Designing a minibinder against an archaeal AsnC/Lrp domain protein

The target was a transcription regulator AsnC/Lrp ligand binding domain-containing protein from unclassified Candidatus Altiarchaeales.

Target sequence, possibly a single domain: MCGINNAYVLVKTSGSAAIDVLDKIRKMEGVKEASGVYGNYDIVVRVESEDVADMVIRKIRTLKGIVDTNTLIVAF

Starting binder sequence: SNEDRLFRFLPRFIRNVNARGMPETADRFVARFMKIMAIARRNPRRGKRRLDRLRREARREGIEEEFEELAAIGEVMIDEMMQ

A model of the two together, with the target as the first chain:
Amino acid sequence: MCGINNAYVLVKTSGSAAIDVLDKIRKMEGVKEASGVYGNYDIVVRVESEDVADMVIRKIRTLKGIVDTNTLIVAF
Amino acid sequence: SNEDRLFRFLPRFIRNVNARGMPETADRFVARFMKIMAIARRNPRRGKRRLDRLRREARREGIEEEFEELAAIGEVMIDEMMQ
């Protein structure tokens, strides 16, 4: 069936960590795009993954400098 | 593709509204827009009505110009779903 899901992950980073976090996120498998947005969240990441929740919990949220994330599932 | 364009426009919308000092508004509109597109997948007419309502909300909150890039591509995608 459908094995690949798309999502946006909004990422908030600690103080001056945004650029370093962005560089690391852009290198991750399953990350299609990432850009700085610098508001309540600092980065928006578009991901393609068979398990978005697993990717967020195990790969994204474990990066040094990330304070919080919010996932918006692409359901269209 | 229209999906690729939407993926590029969404961060731009967020940045533009954040630059105006309205980060809660940016977050709310993005979440609403994504929900509307999901609704439109199953019911394009309902999705289009919801998108038009969100455009009116954008006007009332003073971000109509910022939202229009995202709204326009969303409308094209919904119109394609109707065909």

Nothing was measured in a laboratory: all structures were computed, and each effect was judged by a prediction model's score for the interface.

The first variant had glutamate in place of Leu6, in the binder's first helix, and alanine in place of Asp27, in its second. It was predicted to bind far worse than the starting design, which remained the incumbent, the best design so far and the basis for each new variant. Leu6 had rested against target Phe76, while Asp27 had hydrogen-bonded to target Asn40 and touched Tyr41. The variant could not be placed reliably, and either replacement might have been responsible.

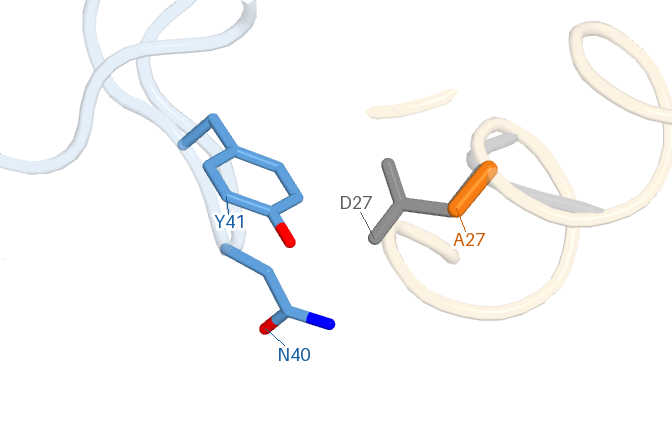
Alanine (orange) in place of Asp27 (gray), overlaid on the earlier pose, with target Asn40 and Tyr41 (blue). Throughout, dashed lines are the polar contacts of just the one model drawn; a bond that most other predictions lack is treated as absent in the text.

Leucine in place of Arg15, in the first helix, left predicted binding about the same and was not kept. Arginine had hydrogen-bonded to target Ser35 and the Gly36 backbone, whereas leucine lay against target Val37 and Tyr38. Nonpolar contact may have made up for the missing bonds.

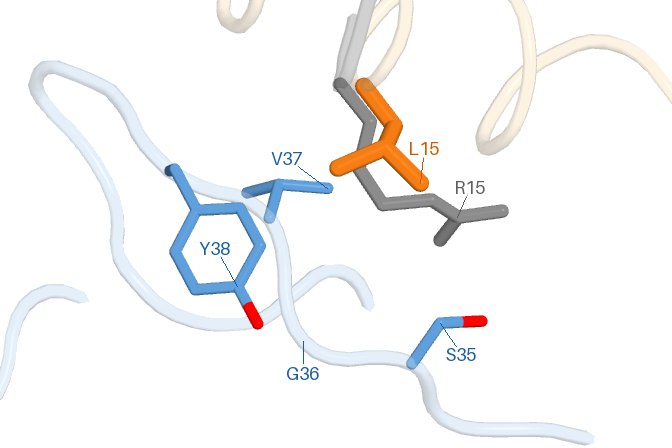
Leucine in place of Arg15, with target Ser35, Gly36, Val37 and Tyr38.

Tryptophan in place of Ile14, together with leucine in place of Asn18, brought a large predicted loss. In the first helix, Ile14 had touched target Val37 and Asn18 had hydrogen-bonded to that residue's backbone. No dependable pose emerged. The bulky ring may not have fitted, and a leucine side chain could not supply the hydrogen bond.

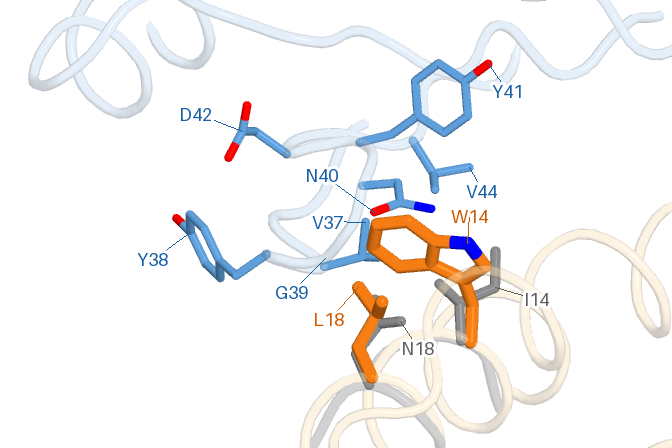
Tryptophan and leucine in place of Ile14 and Asn18, overlaid on the earlier pose near target Val37, Tyr38 and Gly39.

In the second helix, valine in place of Pro23 and tryptophan in place of Met37 gave a variant far inferior by the score. Valine kept proline's contacts with target Gly39 and Asn40, but tryptophan lost methionine's contact with target Phe76, and binder Met34 and Arg41 parted from it too. This suggested disrupted packing around that ring, although neither replacement was tested alone.

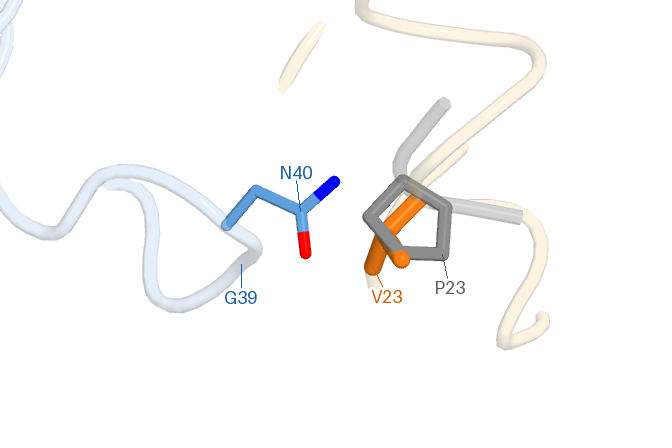
Valine in place of Pro23, with target Gly39 and Asn40.

Arginine in place of Leu6 was predicted to weaken binding greatly. Leucine had offered a nonpolar surface to target Phe76, and with arginine the binder's placement became uncertain. A charged group probably suited this aromatic neighborhood poorly.

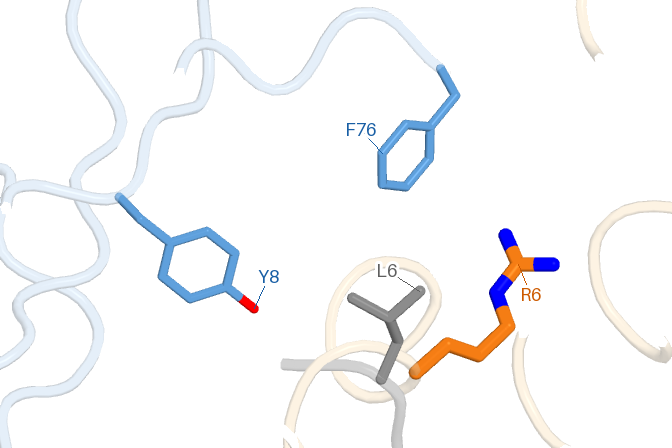
Arginine in place of Leu6, overlaid on the earlier pose, with target Tyr8 and Phe76.

Proline in place of Glu3, near the start of the first helix, produced a large predicted gain, and this variant became the incumbent. Glutamate had only grazed target Phe76. Proline nestled against target Asn6, Arg46 and Val74, and its backbone hydrogen-bonded to target Tyr8. Binder Phe7 also gained contact with target Ala34, Ser35 and Val44. Proline is often tolerated in a helix's first turn, and its compact ring may have helped seat the helix on the target's strands.

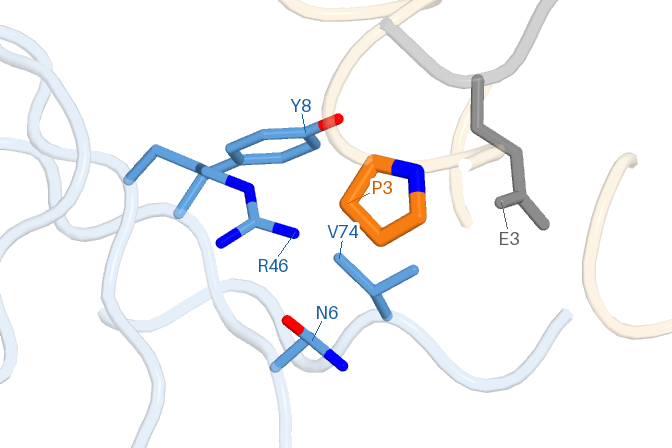
Proline in place of Glu3, with the old binder overlaid on the new pose beside target Asn6, Tyr8, Arg46 and Val74.

With lysines in place of both Pro3 and Leu6, the binder was predicted to bind far worse. The replaced residues had together covered a patch including target Tyr8, Val74 and Phe76, and the variant had no trustworthy pose. Flexible, charged chains were presumably poor substitutes there, though their separate effects were unknown.

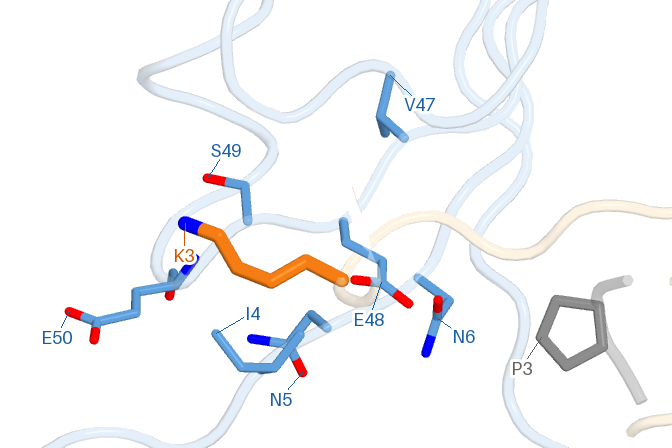
Lysine in place of Pro3, overlaid on the earlier pose near target Asn5, Asn6 and Glu48.

Leucine in place of Phe7, combined with arginine in place of Asn18, was predicted to impair binding severely. Phe7 had spread across target Tyr8, Glu33, Ala34, Ser35, Val44 and Arg46, while Asn18 had met the target loop from Val37 to Gly39. The modelled arrangement was unreliable. Leucine may have been too small for the first site, or arginine too long for the second.

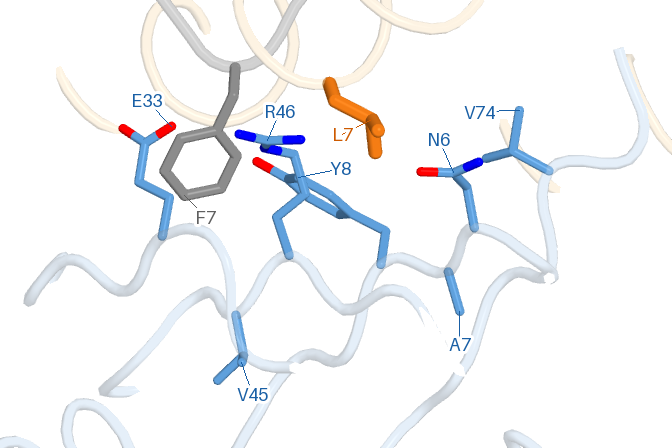
Leucine in place of Phe7, with target residues including Tyr8, Glu33 and Arg46.

The next variant carried asparagine in place of Asp4 and lysine in place of Arg15, and it was far inferior by the score. The salt bridge from Asp4, in the first helix, to target Arg46 became a hydrogen bond. Lysine still touched target Val37 but lacked arginine's bonds to Ser35 and Gly36. Since leucine had earlier been tolerated at position 15, the lost negative charge was a plausible cause, though an unproven one.

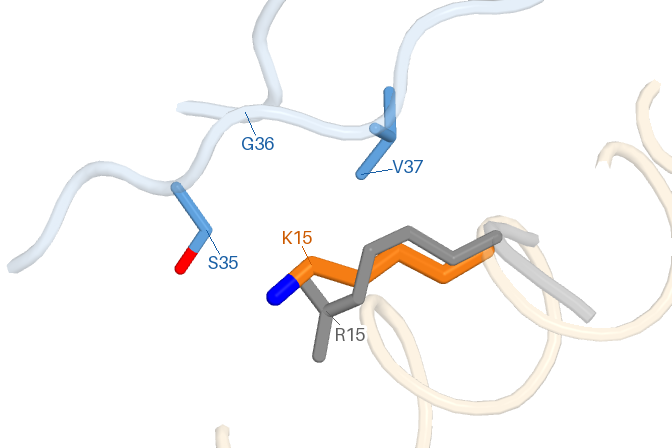
Lysine in place of Arg15, with target Ser35, Gly36 and Val37.

Arginine in place of Asp4 was a predicted loss. The salt bridge to target Arg46 disappeared, and the new side chain scarcely reached target Glu48. Binder Pro3 also lost its contacts with target Asn6, Tyr8 and Arg46, so reversing the charge seemed to loosen this end of the helix.

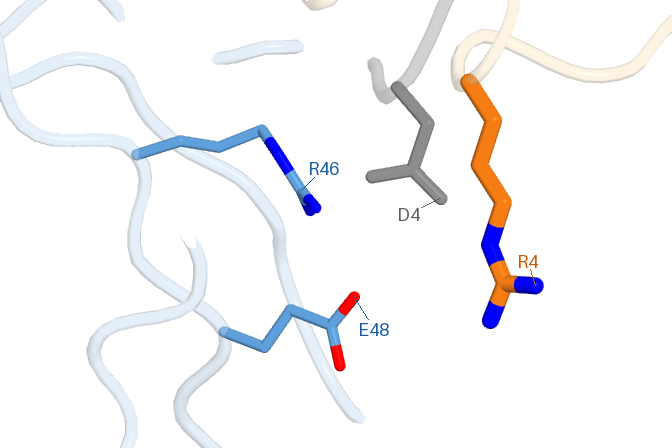
Arginine in place of Asp4, with target Arg46 and Glu48.

Glutamine in place of Ser1, at the binder's tip, and histidine in place of Arg41, in the second helix, were together predicted to weaken binding. Serine had only brushed target Arg46, and glutamine found no lasting partner. Histidine, like arginine, lay against target Phe76. Binder Phe7 lost contact with target Ala34, Ser35 and Val44, which may have mattered but could not be traced to either replacement.

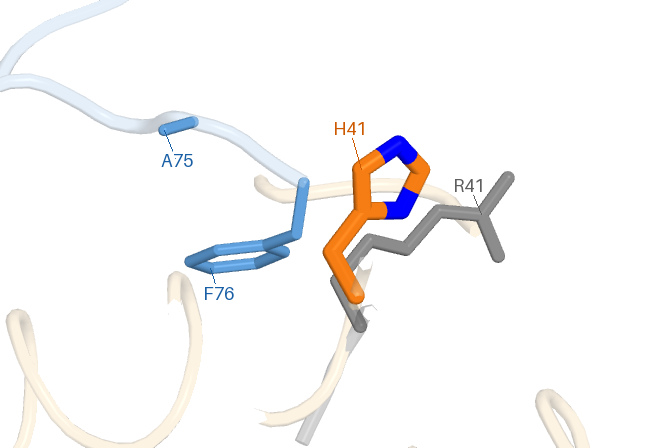
Histidine in place of Arg41, with target Ala75 and Phe76.

A variant with leucine in place of Met37 was inferior by the score. Both the branched leucine and the more flexible methionine touched target Phe76, so the contacts did not explain the difference.

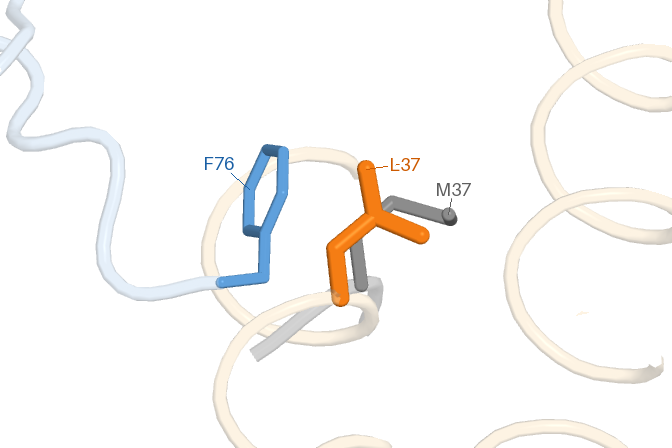
Leucine in place of Met37, with target Phe76.

Alanine in place of Ile14 caused a large predicted loss. Isoleucine had leaned on target Val37, and without it the binder could not be positioned with confidence. A lone methyl group was probably too short to fill this hydrophobic site.

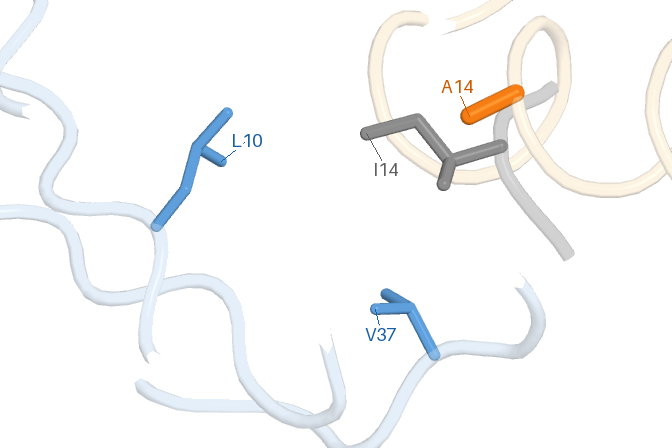
Alanine in place of Ile14, with target Leu10 and Val37.

Tryptophan in place of Asp4 gave a variant predicted to bind far worse. The ring only grazed target Arg46, where aspartate had formed a salt bridge, and binder Phe7 and Pro11 both lost contact with target Ser35. The missing charge and the added bulk may each have contributed.

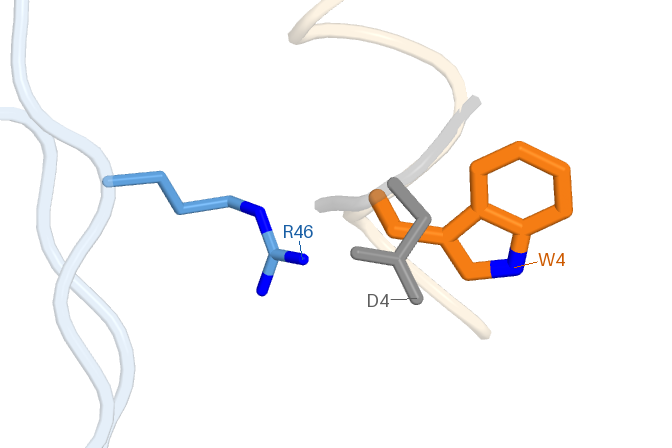
Tryptophan in place of Asp4, with target Arg46.

Methionine in place of Ile14, with lysine in place of Ala31 in the second helix, was predicted to improve binding, and both joined Pro3 in the new incumbent. Methionine kept the contact with target Val37 and also reached target Leu10. Lysine lightly skimmed target Tyr41, Asn70 and Leu72, where alanine had made no consistent contact. The longer hydrophobic reach was an appealing explanation, but neither replacement could be credited alone.

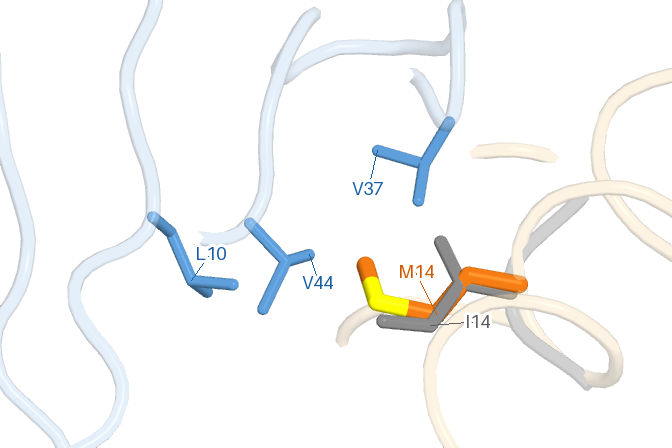
Methionine in place of Ile14, with target Leu10, Val37 and Val44.

Arginine in place of Asp4, tried on this incumbent, was predicted to impair binding. It lay against target Arg46, but two positive side chains could not form the salt bridge that aspartate had made. Mere contact apparently did not substitute for opposite charges.

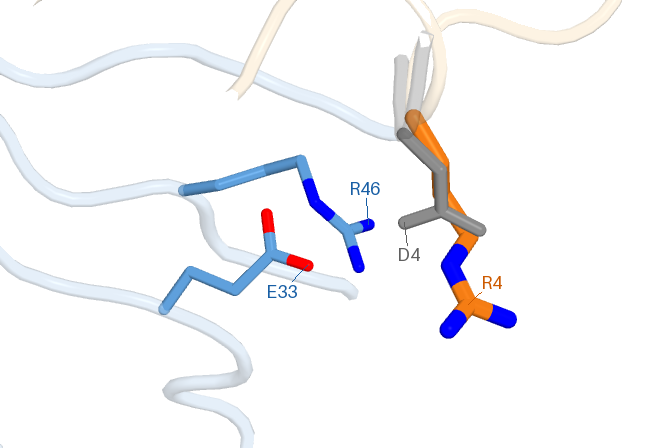
Arginine in place of Asp4, with target Glu33 and Arg46.

Aspartate in place of Asn2, paired with arginine in place of Asp4, was inferior by the score. Asn2, at the start of the first helix, had touched target Phe76 and hydrogen-bonded to its backbone, whereas the new aspartate had no stable partner. Position 4 again lost its salt bridge to target Arg46, and a negative charge two residues away did not appear to stand in for it.

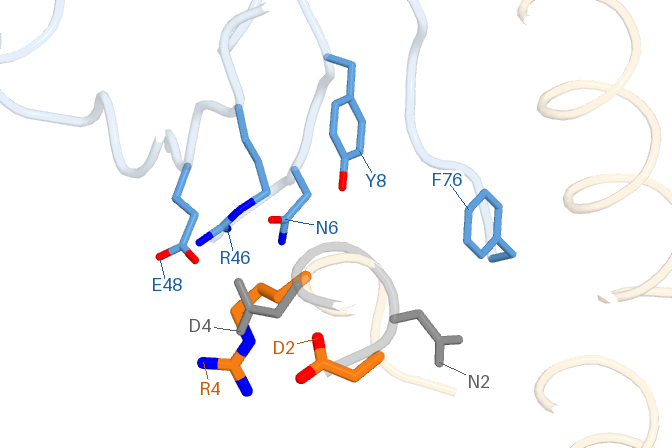
Aspartate and arginine in place of Asn2 and Asp4, with target residues including Tyr8, Arg46 and Phe76.

Valine in place of Pro11, in the first helix, made little difference to predicted binding and was not carried forward. Valine kept proline's contact with target Ser35 and added Val37. However, binder Arg15 lost its hydrogen bond to target Ser35, and binder Asp4 came near the similarly charged target Glu33. These changes may have cancelled out.

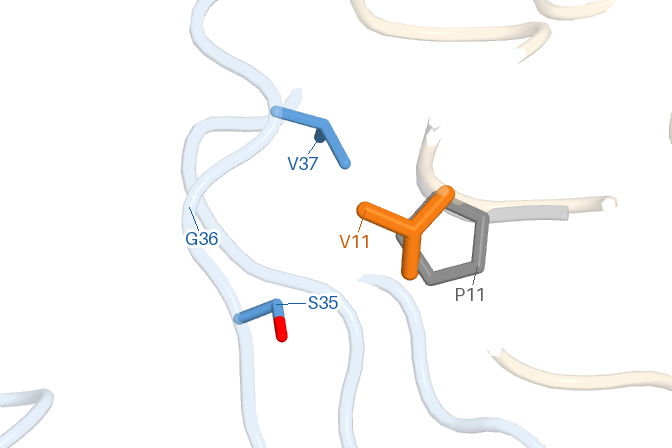
Valine in place of Pro11, with target Ser35, Gly36 and Val37.

Glutamate in place of Leu6 brought a large predicted loss. Leucine's packing against target Tyr8 and Phe76 gave way to a hydrogen bond with Tyr8, and binder Pro3 lost its contacts with target Asn6, Tyr8 and Val74. As with arginine earlier, a charge seemed ill suited to a site beside two aromatic rings.

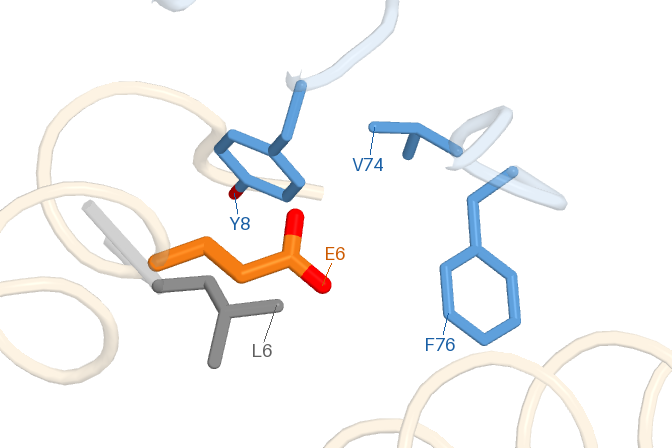
Glutamate in place of Leu6, with target Tyr8, Val74 and Phe76.

The best design overall had proline in place of Glu3, methionine in place of Ile14 and lysine in place of Ala31. It was predicted to bind far better than the starting design, and its interface was modelled with confidence.

Final binder sequence: SNPDRLFRFLPRFMRNVNARGMPETADRFVKRFMKIMAIARRNPRRGKRRLDRLRREARREGIEEEFEELAAIGEVMIDEMMQ

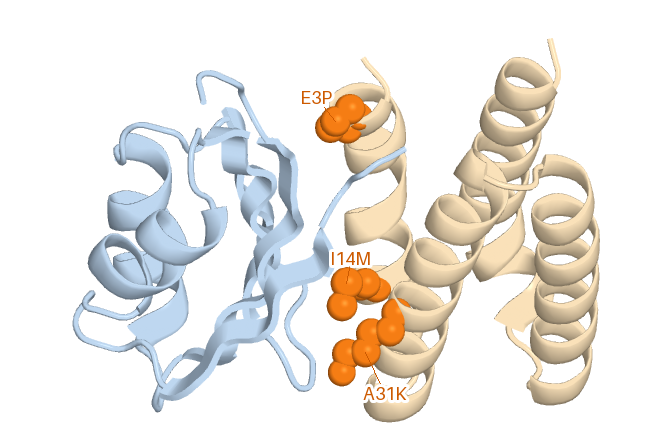
The final complex, with the target pale blue, the binder pale orange and the side chains that differ from the start as orange spheres.

The predictions favored a first helix laid closely on the target's strands, with a compact proline at binder position 3, a negative aspartate at 4 facing target Arg46, and a nonpolar leucine at 6 beside target Tyr8 and Phe76. At 14 they favored a medium-sized hydrophobic chain, isoleucine or methionine, against target Val37. The aromatic Phe7 and the hydrogen-bonding Asn18 and Asp27 also carried the binder's side of the interface, though none was replaced alone. Binder Met34, Met37, Arg41 and Met77 surrounded target Phe76, with methionine preferred over leucine at 37. Position 11 tolerated valine and position 15 leucine. The predictions argued against a charge of either sign at position 6, giving up the negative charge at 4, and shrinking 14 to alanine.